Our target today is a DUF1376 domain-containing protein from Oxalobacteraceae, possibly shown as one domain of a longer chain. The binder is a 64-residue minibinder made of three helices. Everything I say about structure or binding is computed: the verdicts reflect how good an interface is predicted to be, and no experiment stands behind them.

Here is the target sequence: MVATRKKKADIWMPLYVSDYLAATMHLSAEQHGAYLLLLMVAWKSEGRLPNDPVQLQAISRLNPVRWKANEAALKAFFFVTSEYWINNRLREELAKANRITEAKARSGRKGAAARWQIDGERMPN

And here is the starting binder: SRNEEMEEFLAQFTEPQLRRILREKEDMLAEARKDPGSPETQALIRVLETHISVVRAVLRRRAQ

The two are predicted to dock like this:
């Protein structure tokens, strides 16, 4: 996995229990385990994972046969590009956490803030 | 009875929560439909369509 490390994500990740349960009603226990692992690594990696089956299998701890059986269900929680699997909910939560720190550092500096397009995976606070 | 179990689970949510759940499932369905060739993806599409139908039915009944 190639990701720019962010220090706050090393300690905790927000998980909203009711929203999680509602979004994952169709998942098996195996799929919940794989999805949680993918979420934790994405949380530490700017809300994104490499679009690389070998790395995704390693992260989720699914062998190739189990990955093939479960990939569709896991992939649906992400916005997928040629380079990344992106979890928009996690990126929104990361942006929220970083906004407090960055607002103090950004006085006097202009930057184009990329607002995420919220999809069905977005869970508000 | 599967739909009934899902409706009972959904009854705990407010209308705004149900609308967010609906949007999430619609987005998952759109992602799944981008590459629908495998049996696993086809099964996922059917489950998501069922979930969406049930959430919509719950929302419609609350609007009455």
């Amino acid at each position: 996995m190639v990701a720019t490390r962010k220090k706050k994500a090393d300690i905790w990740m927000p998980l909203y229990v009711s929203d999680y349960l509602a979004a994952t009603m169709h998942l098996s226990a195996e799929q919940h385990g794989a999805y949680l692992l993918l979420l934790m690594v994405a949380w530490k990696s700017e809300g994104r994972l490499p679009n690389d089956p070998v790395q995704l299998q390693a992260i989720s701890r699914l062998n190739p046969v189990r990955w093939k059986a479960n990939e569709a269900a896991l992939k649906a929680f992400f916005f997928v590009t040629s380079e990344y699997w992106i979890n928009n909910r996690l990126r929104e939560e990361l942006a929220k956490a970083n906004r407090i720190t960055e607002a103090k550092a950004r006085s006097g500096r202009k930057g184009a803030a990329a607002r995420w397009q919220i999809d069905g995976e977005r869970m508000p606070n | 009875s599967r739909n009934e179990e899902m409706e009972e689970f959904l009854a705990q949510f407010t209308e705004p929560q149900l609308r967010r759940i609906l949007r999430e499932k619609e987005d998952m369905l759109a992602e799944a439909r981008k590459d629908p060739g495998s049996p696993e993806t086809q099964a996922l599409i059917r489950v998501l369509e069922t979930h969406i139908s049930v959430v919509r039915a719950v929302l419609r009944r609350r609007a009455q």

Let's look at how the binder sits. The target offers two helical stretches with a short loop beside the first. One stretch runs from Ser18 to Thr24 and leads into Met25 and His26 in the loop; the other runs from Lys68 to Phe77, with Arg89 on a helix nearby. Much of this surface is alanine, so it is fairly flat and greasy, with charges around it.

All three binder helices take part. From helix 1, Met6 and Phe9 reach target Met25, and Phe9 also covers Leu21 and Ala22. Phe13, in the loop after it, sits on Ser18 and Ala22. On helix 2, Ile21 meets Ala22, Met28 meets Ala76 and Phe77, and Glu31 lies along Ala76 and Val80. On helix 3, Leu44 covers Ala72 and Ala73, Val47 touches His26, and His51 touches Met25 and His26.

The first candidate carries one edit, arginine 2 to methionine, near the start of helix 1. The old arginine has no lasting contact with the target. It is arginine 2 to methionine that is being evaluated, and the resulting binder is predicted to be about as tight as the best design so far, which stays as it was. Met2 makes no lasting contact either, so a neutral result is what we might expect from a residue outside the interface.

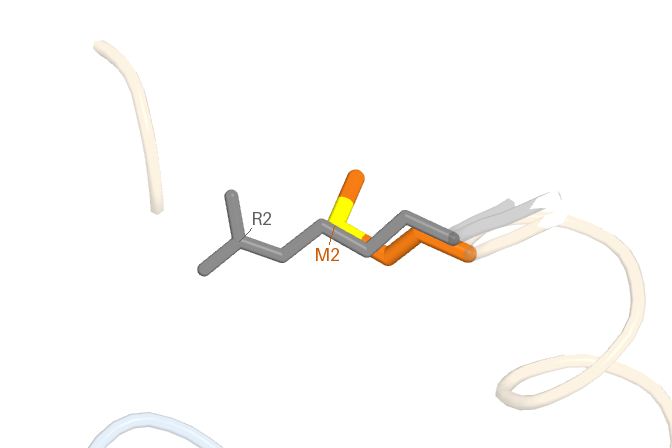
Arginine 2 to methionine in close-up, old side chain gray and new one orange, with no target residue (these would be blue) close enough to be drawn. Throughout, dashed lines are the polar contacts of just the one model drawn; the text counts only contacts that most of the models share.

Next, on helix 2, we try arginine 20 to histidine. In the model, Arg20 has no steady partner on the target. For binding to the target, this edit is predicted to be harmful, and we keep the design we had. The model does not settle on a reliable placement for His20, and the contacts don't explain the loss.

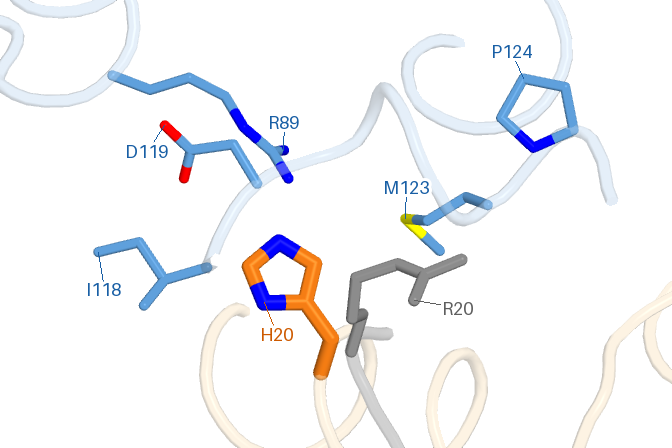
Arginine 20 to histidine, with target residues Arg89, Ile118, Asp119, Met123 and Pro124 drawn.

The next candidate has two edits: phenylalanine 9 to arginine on helix 1, and glutamate 40 to arginine on helix 3. Phe9 covers target Leu21, Ala22 and Met25, while Glu40 only grazes Ala69 and Ala72. Built from the best design so far, this double variant is predicted to be the weaker binder, so neither edit is kept. Neither arginine gets a trustworthy placement. A likely reason is that a charged side chain suits the greasy patch under position 9 poorly, but the two edits came together and we can't divide the blame.

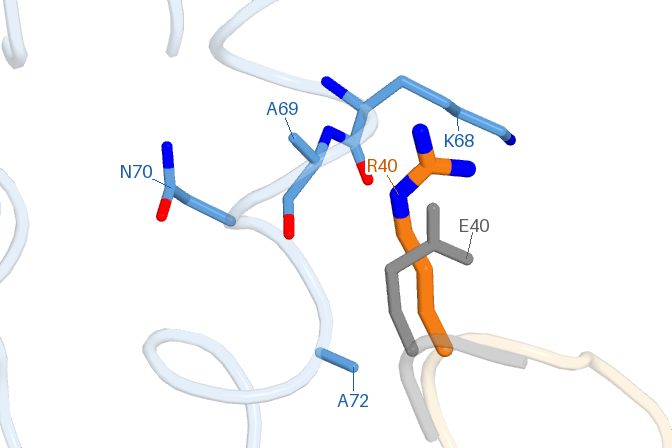
Glutamate 40 to arginine, near target residues Lys68, Ala69, Asn70 and Ala72.

Now a gentle-looking edit, methionine 28 to leucine on helix 2. Met28 rests on target Ala76 and Phe77. The variant's predicted binding underperforms the best design so far, and Met28 stays. Both side chains are greasy and similar in size, and Leu28 has no dependable modelled placement, so the contacts can't tell us why leucine does worse.

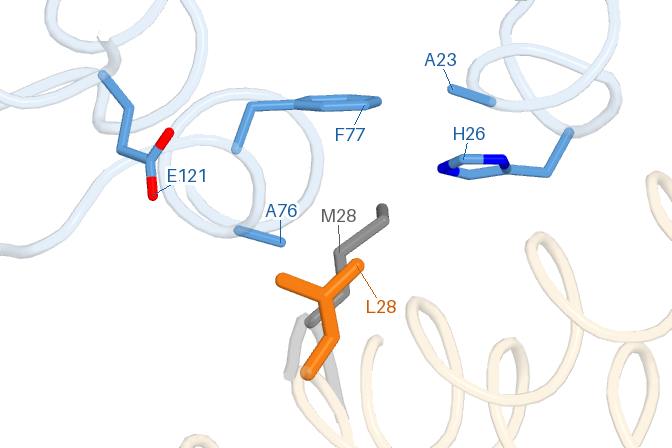
Methionine 28 to leucine, with target residues Ala23, His26, Ala76, Phe77 and Glu121 drawn.

Staying on helix 2, consider lysine 25 to phenylalanine. Lys25 lightly touches target Ala22 and Ala23. Scoring of this edit against the target places it about level with the best design so far, so lysine stays. Phe25 now sits against Ala23 and Met25. It seems that the extra greasy contact roughly offsets whatever the lysine was contributing.

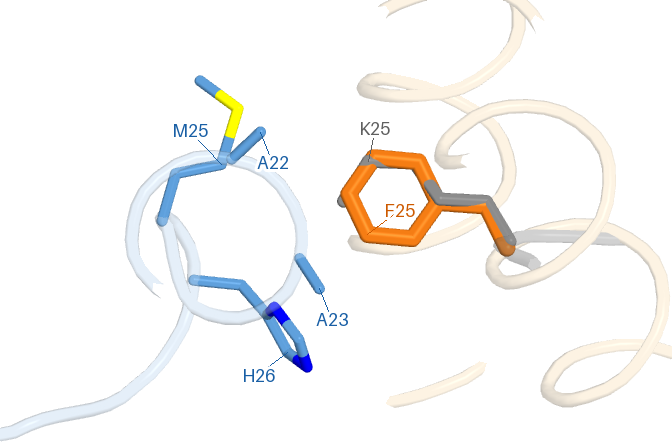
Lysine 25 to phenylalanine, beside target residues Ala22, Ala23, Met25 and His26.

Another pair: leucine 10 to methionine on helix 1, and glutamate 31 to tyrosine on helix 2. Leu10 has no steady target contact, whereas Glu31 lies along Ala76 and Val80. It is this pair that is being evaluated, and the resulting binder is predicted to be looser than the best design so far, which we keep. Neither new side chain is placed with confidence. Losing the negative charge at 31, with target Lys75 close by, may matter, though the pairing leaves that open.

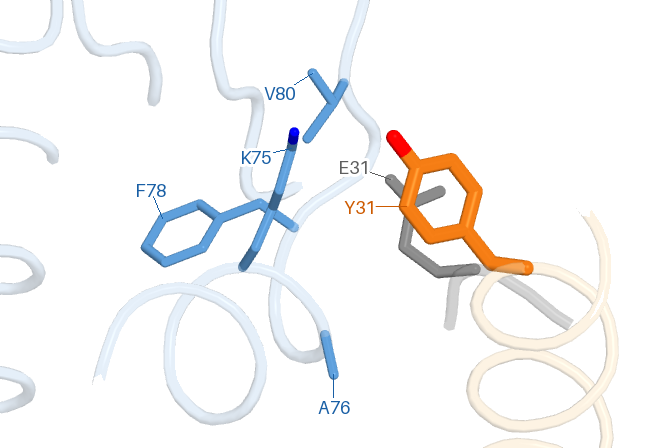
Glutamate 31 to tyrosine, near target residues Lys75, Ala76, Phe78 and Val80.

Position 31 comes up again, this time as glutamate 31 to aspartate, together with histidine 51 to asparagine on helix 3. Glu31 has the contacts we just saw, and His51 touches target Met25 and His26. For binding to the target, the pair is predicted to be more or less inconsequential, and neither edit is carried forward. Asp31 loses the steady contact, while Asn51 keeps both of its own. The pose also shifts, bringing Leu10 and Lys25 onto Met25 and giving Lys25 a hydrogen bond to the backbone of Ala23. These gains may offset the loss at 31.

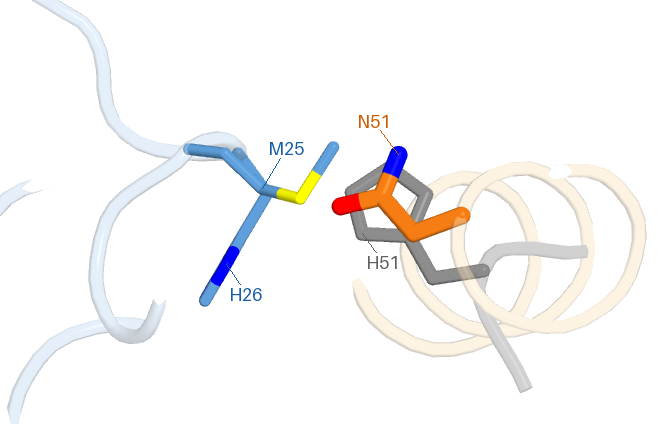
Histidine 51 to asparagine, with target residues Met25 and His26 drawn.

The next candidate combines phenylalanine 13 to tyrosine, in the loop after helix 1, with glutamate 40 to proline on helix 3. Phe13 sits on target Ser18 and Ala22; Glu40 grazes Ala69 and Ala72. Built from the best design so far, this variant is predicted to be the stronger binder, and it becomes the new best with both edits in place. Tyr13 keeps the old contacts and adds a hydrogen bond to the backbone of Ser18, while Pro40 grazes the same two alanines as before. The tyrosine's added hydroxyl is a plausible source of the gain, but proline's share is untested.

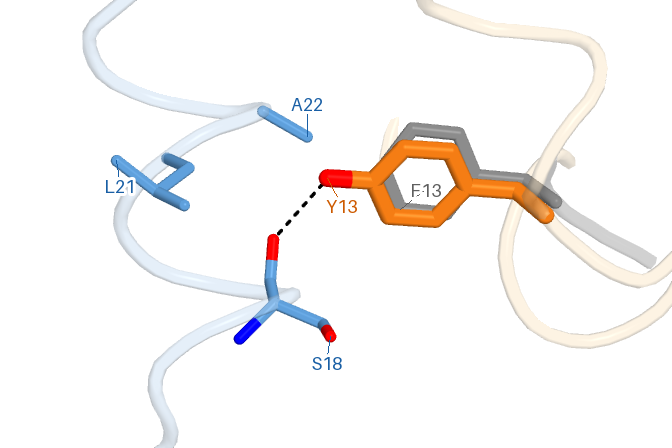
Phenylalanine 13 to tyrosine, beside target residues Ser18, Leu21 and Ala22.

From this new best, we try glutamate 31 to lysine. Glu31 still lies along target Ala76 and Val80. The variant's predicted binding falls far below that of the best design so far, so glutamate stays. Lys31 has no credible placement. The likely trouble is charge: the edit puts a positive side chain where target Lys75 is already close.

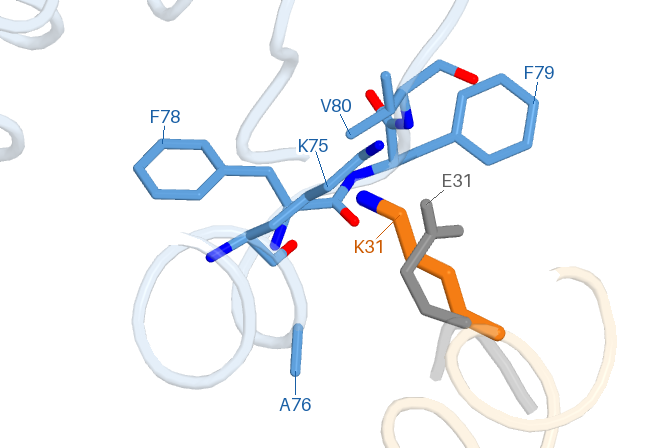
Glutamate 31 to lysine, the variant laid onto the earlier design's pose, near target residues Lys75, Ala76, Phe78, Phe79 and Val80.

Over on helix 3, the edit is valine 55 to phenylalanine. Val55 has no steady contact with the target. Scoring against the target places this edit above the best design so far, by prediction, and Phe55 is carried forward. It now lightly touches Ala22 and Met25, and Ile21 gains contacts with Asp19 and Ala23. The simplest inference is size: a larger greasy side chain reaches a surface that valine could not.

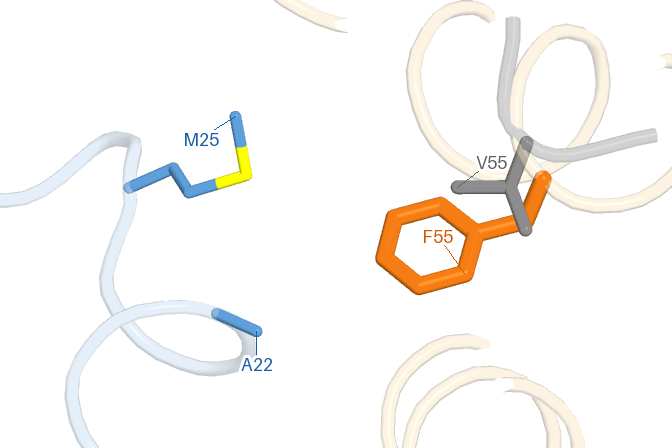
Valine 55 to phenylalanine, with target residues Ala22 and Met25 drawn.

Two edits on helix 2 follow: isoleucine 21 to aspartate and glutamate 24 to alanine. In the current model, Ile21 covers target Asp19, Ala22 and Ala23, and Glu24 forms a salt bridge with Arg89. It is this pair that is being evaluated, and the resulting binder is predicted to be far looser than the best design so far, which stands. Neither new residue is placed reliably. Aspartate brings a negative charge close to target Asp19, and alanine cannot pair with Arg89; either could hurt, and the two aren't separated.

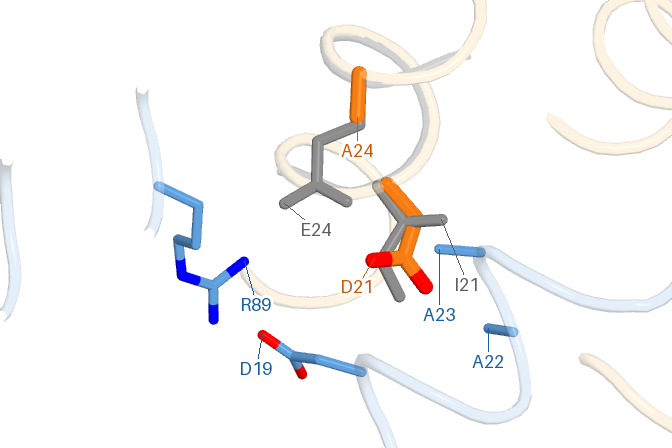
Isoleucine 21 to aspartate and glutamate 24 to alanine, laid onto the earlier design's pose, near target residues Asp19, Ala22, Ala23 and Arg89.

Histidine 51 to asparagine returns, now alone and on the improved design. His51 touches target Met25 and His26. For binding to the target, the edit is predicted to be beneficial, and Asn51 is kept. It holds the same two contacts. Around it, Leu10 reaches Met25, and Lys25 sits on Ala23 and hydrogen-bonds to its backbone, while Phe9 loses Ala22, Ile21 loses Asp19 and Glu31 loses Ala76. The smaller side chain may let its neighbors resettle, but that is only an inference from a mixed set of changes.

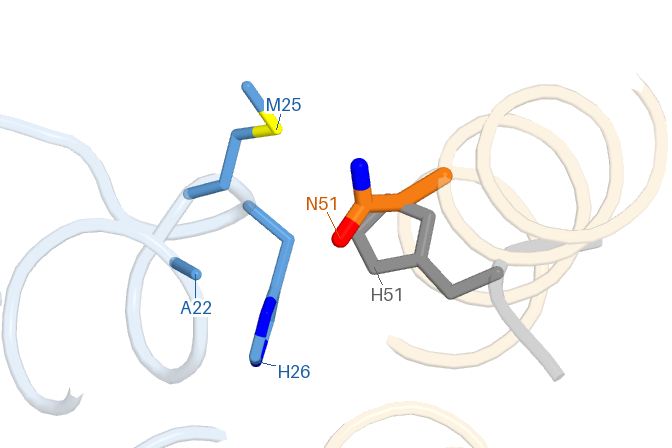
Histidine 51 to asparagine, beside target residues Ala22, Met25 and His26.

Now glutamate 24 to methionine, paired with asparagine 51 to valine. Glu24 pairs with target Arg89, and Asn51 touches Met25 and His26. Built from the best design so far, this variant is predicted to be the weaker binder, so both old residues stay. Met24 sits on Ala23 instead, and Val51 keeps the contacts asparagine had. The lost salt bridge is a reasonable suspect, though valine may contribute too.

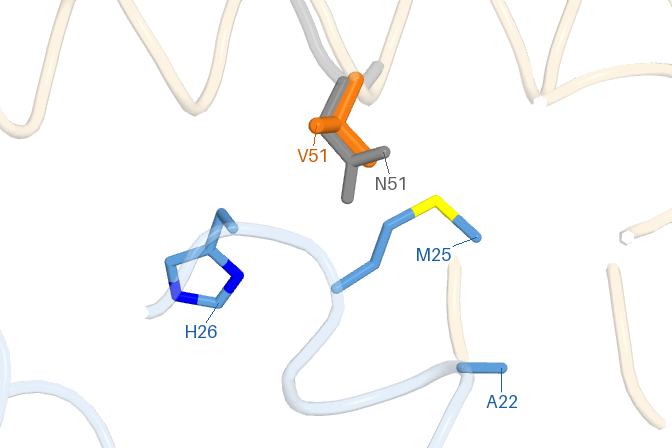
Asparagine 51 to valine, with target residues Ala22, Met25 and His26 drawn.

Back on helix 1, the edit is phenylalanine 9 to histidine. Phe9 now covers target Leu21 and Met25. The variant's predicted binding falls far short of the best design so far, and phenylalanine stays. His9 keeps Met25 but loses Leu21, and Asn51 loses His26. Histidine is also a ring, but a more polar one, which probably suits this greasy patch less well.

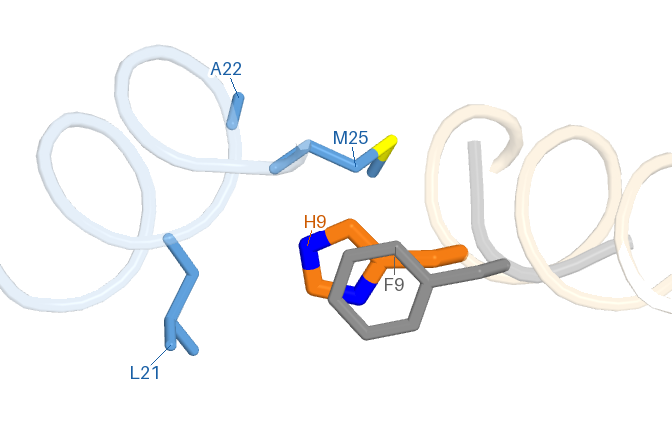
Phenylalanine 9 to histidine, near target residues Leu21, Ala22 and Met25.

On helix 3, we look at leucine 44 to glutamate. Leu44 covers target Ala72 and Ala73. Scoring against the target places this edit far below the best design so far, by prediction, and leucine is retained. The pose shifts, and Glu44 ends up against Lys75 and Ala76. Some contacts appear elsewhere, but Lys25 loses hydrogen bonds and Met28 loses Ala76. A charged side chain is probably a poor match for the alanine surface that leucine was covering.

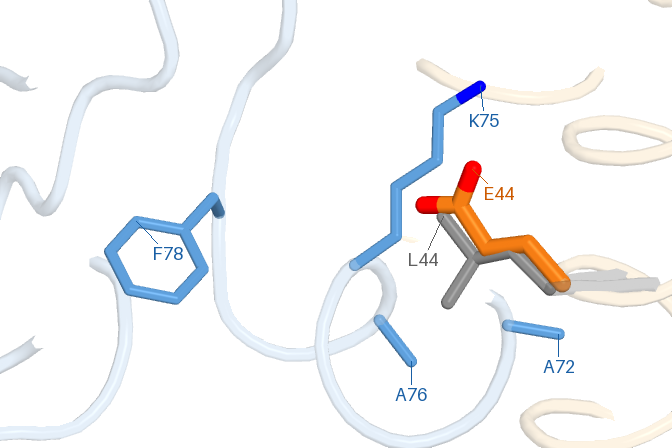
Leucine 44 to glutamate, the old binder laid onto the new pose, with target residues Ala72, Lys75, Ala76 and Phe78 drawn.

One turn along the same helix, the edit is leucine 48 to lysine. Leu48 rests on target His26. It is leucine 48 to lysine that is being evaluated, and the resulting binder is predicted to be far looser than the best design so far, so Leu48 stays. Lys48 has no reliable placement, and swapping a greasy side chain for a charged one is the likely cause.

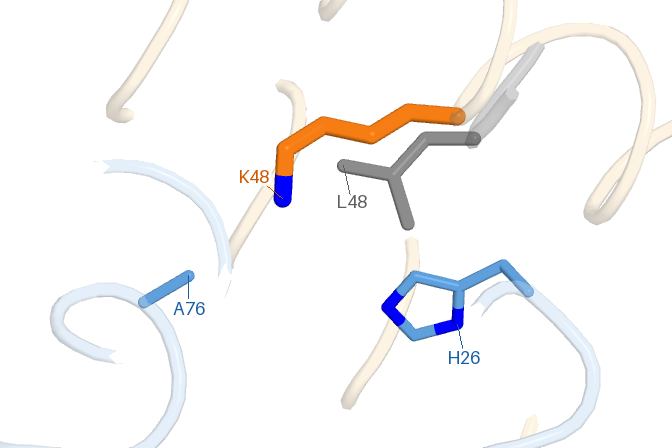
Leucine 48 to lysine, the variant laid onto the earlier design's pose, near target residues His26 and Ala76.

That leaves the asparagine 51 design as the overall best, carrying Tyr13, Pro40, Asn51 and Phe55, and predicted to be far better than the start: SRNEEMEEFLAQYTEPQLRRILREKEDMLAEARKDPGSPPTQALIRVLETNISVFRAVLRRRAQ

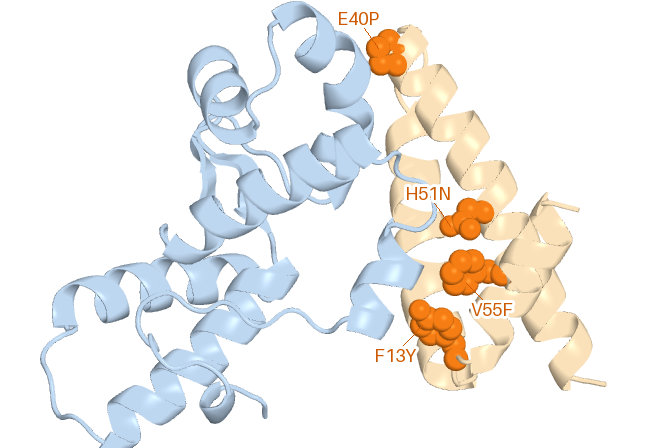
The whole final complex, target pale blue and binder pale orange, with the side chains that differ from the start as orange spheres.

So what does this target want from a binder? The predictions favor a greasy core held in place by a few well-placed polar groups. Phe9 on Leu21 and Met25, Leu44 on Ala72 and Ala73, and Leu48 on His26 carry much of it, and polar or charged replacements there are best avoided. Met28 is favored over leucine, for reasons we can't see. Phenylalanine is favored at 55, where valine falls short of the surface.

Around that core, the predictions favor an acid at 31, where lysine does great harm; aspartate passed only alongside another edit. Glu24 pairs with Arg89, and both candidates that removed it did worse, though never with that edit alone. Arg20 is favored over histidine, and in the final model it pairs with Asp19. Tyr13 and Pro40 are favored as a pair, with the tyrosine's hydrogen bond to Ser18 the visible gain. Asparagine is favored over histidine at 51. Position 25 accepted lysine or phenylalanine in the starting design, and position 2 hardly seems to matter.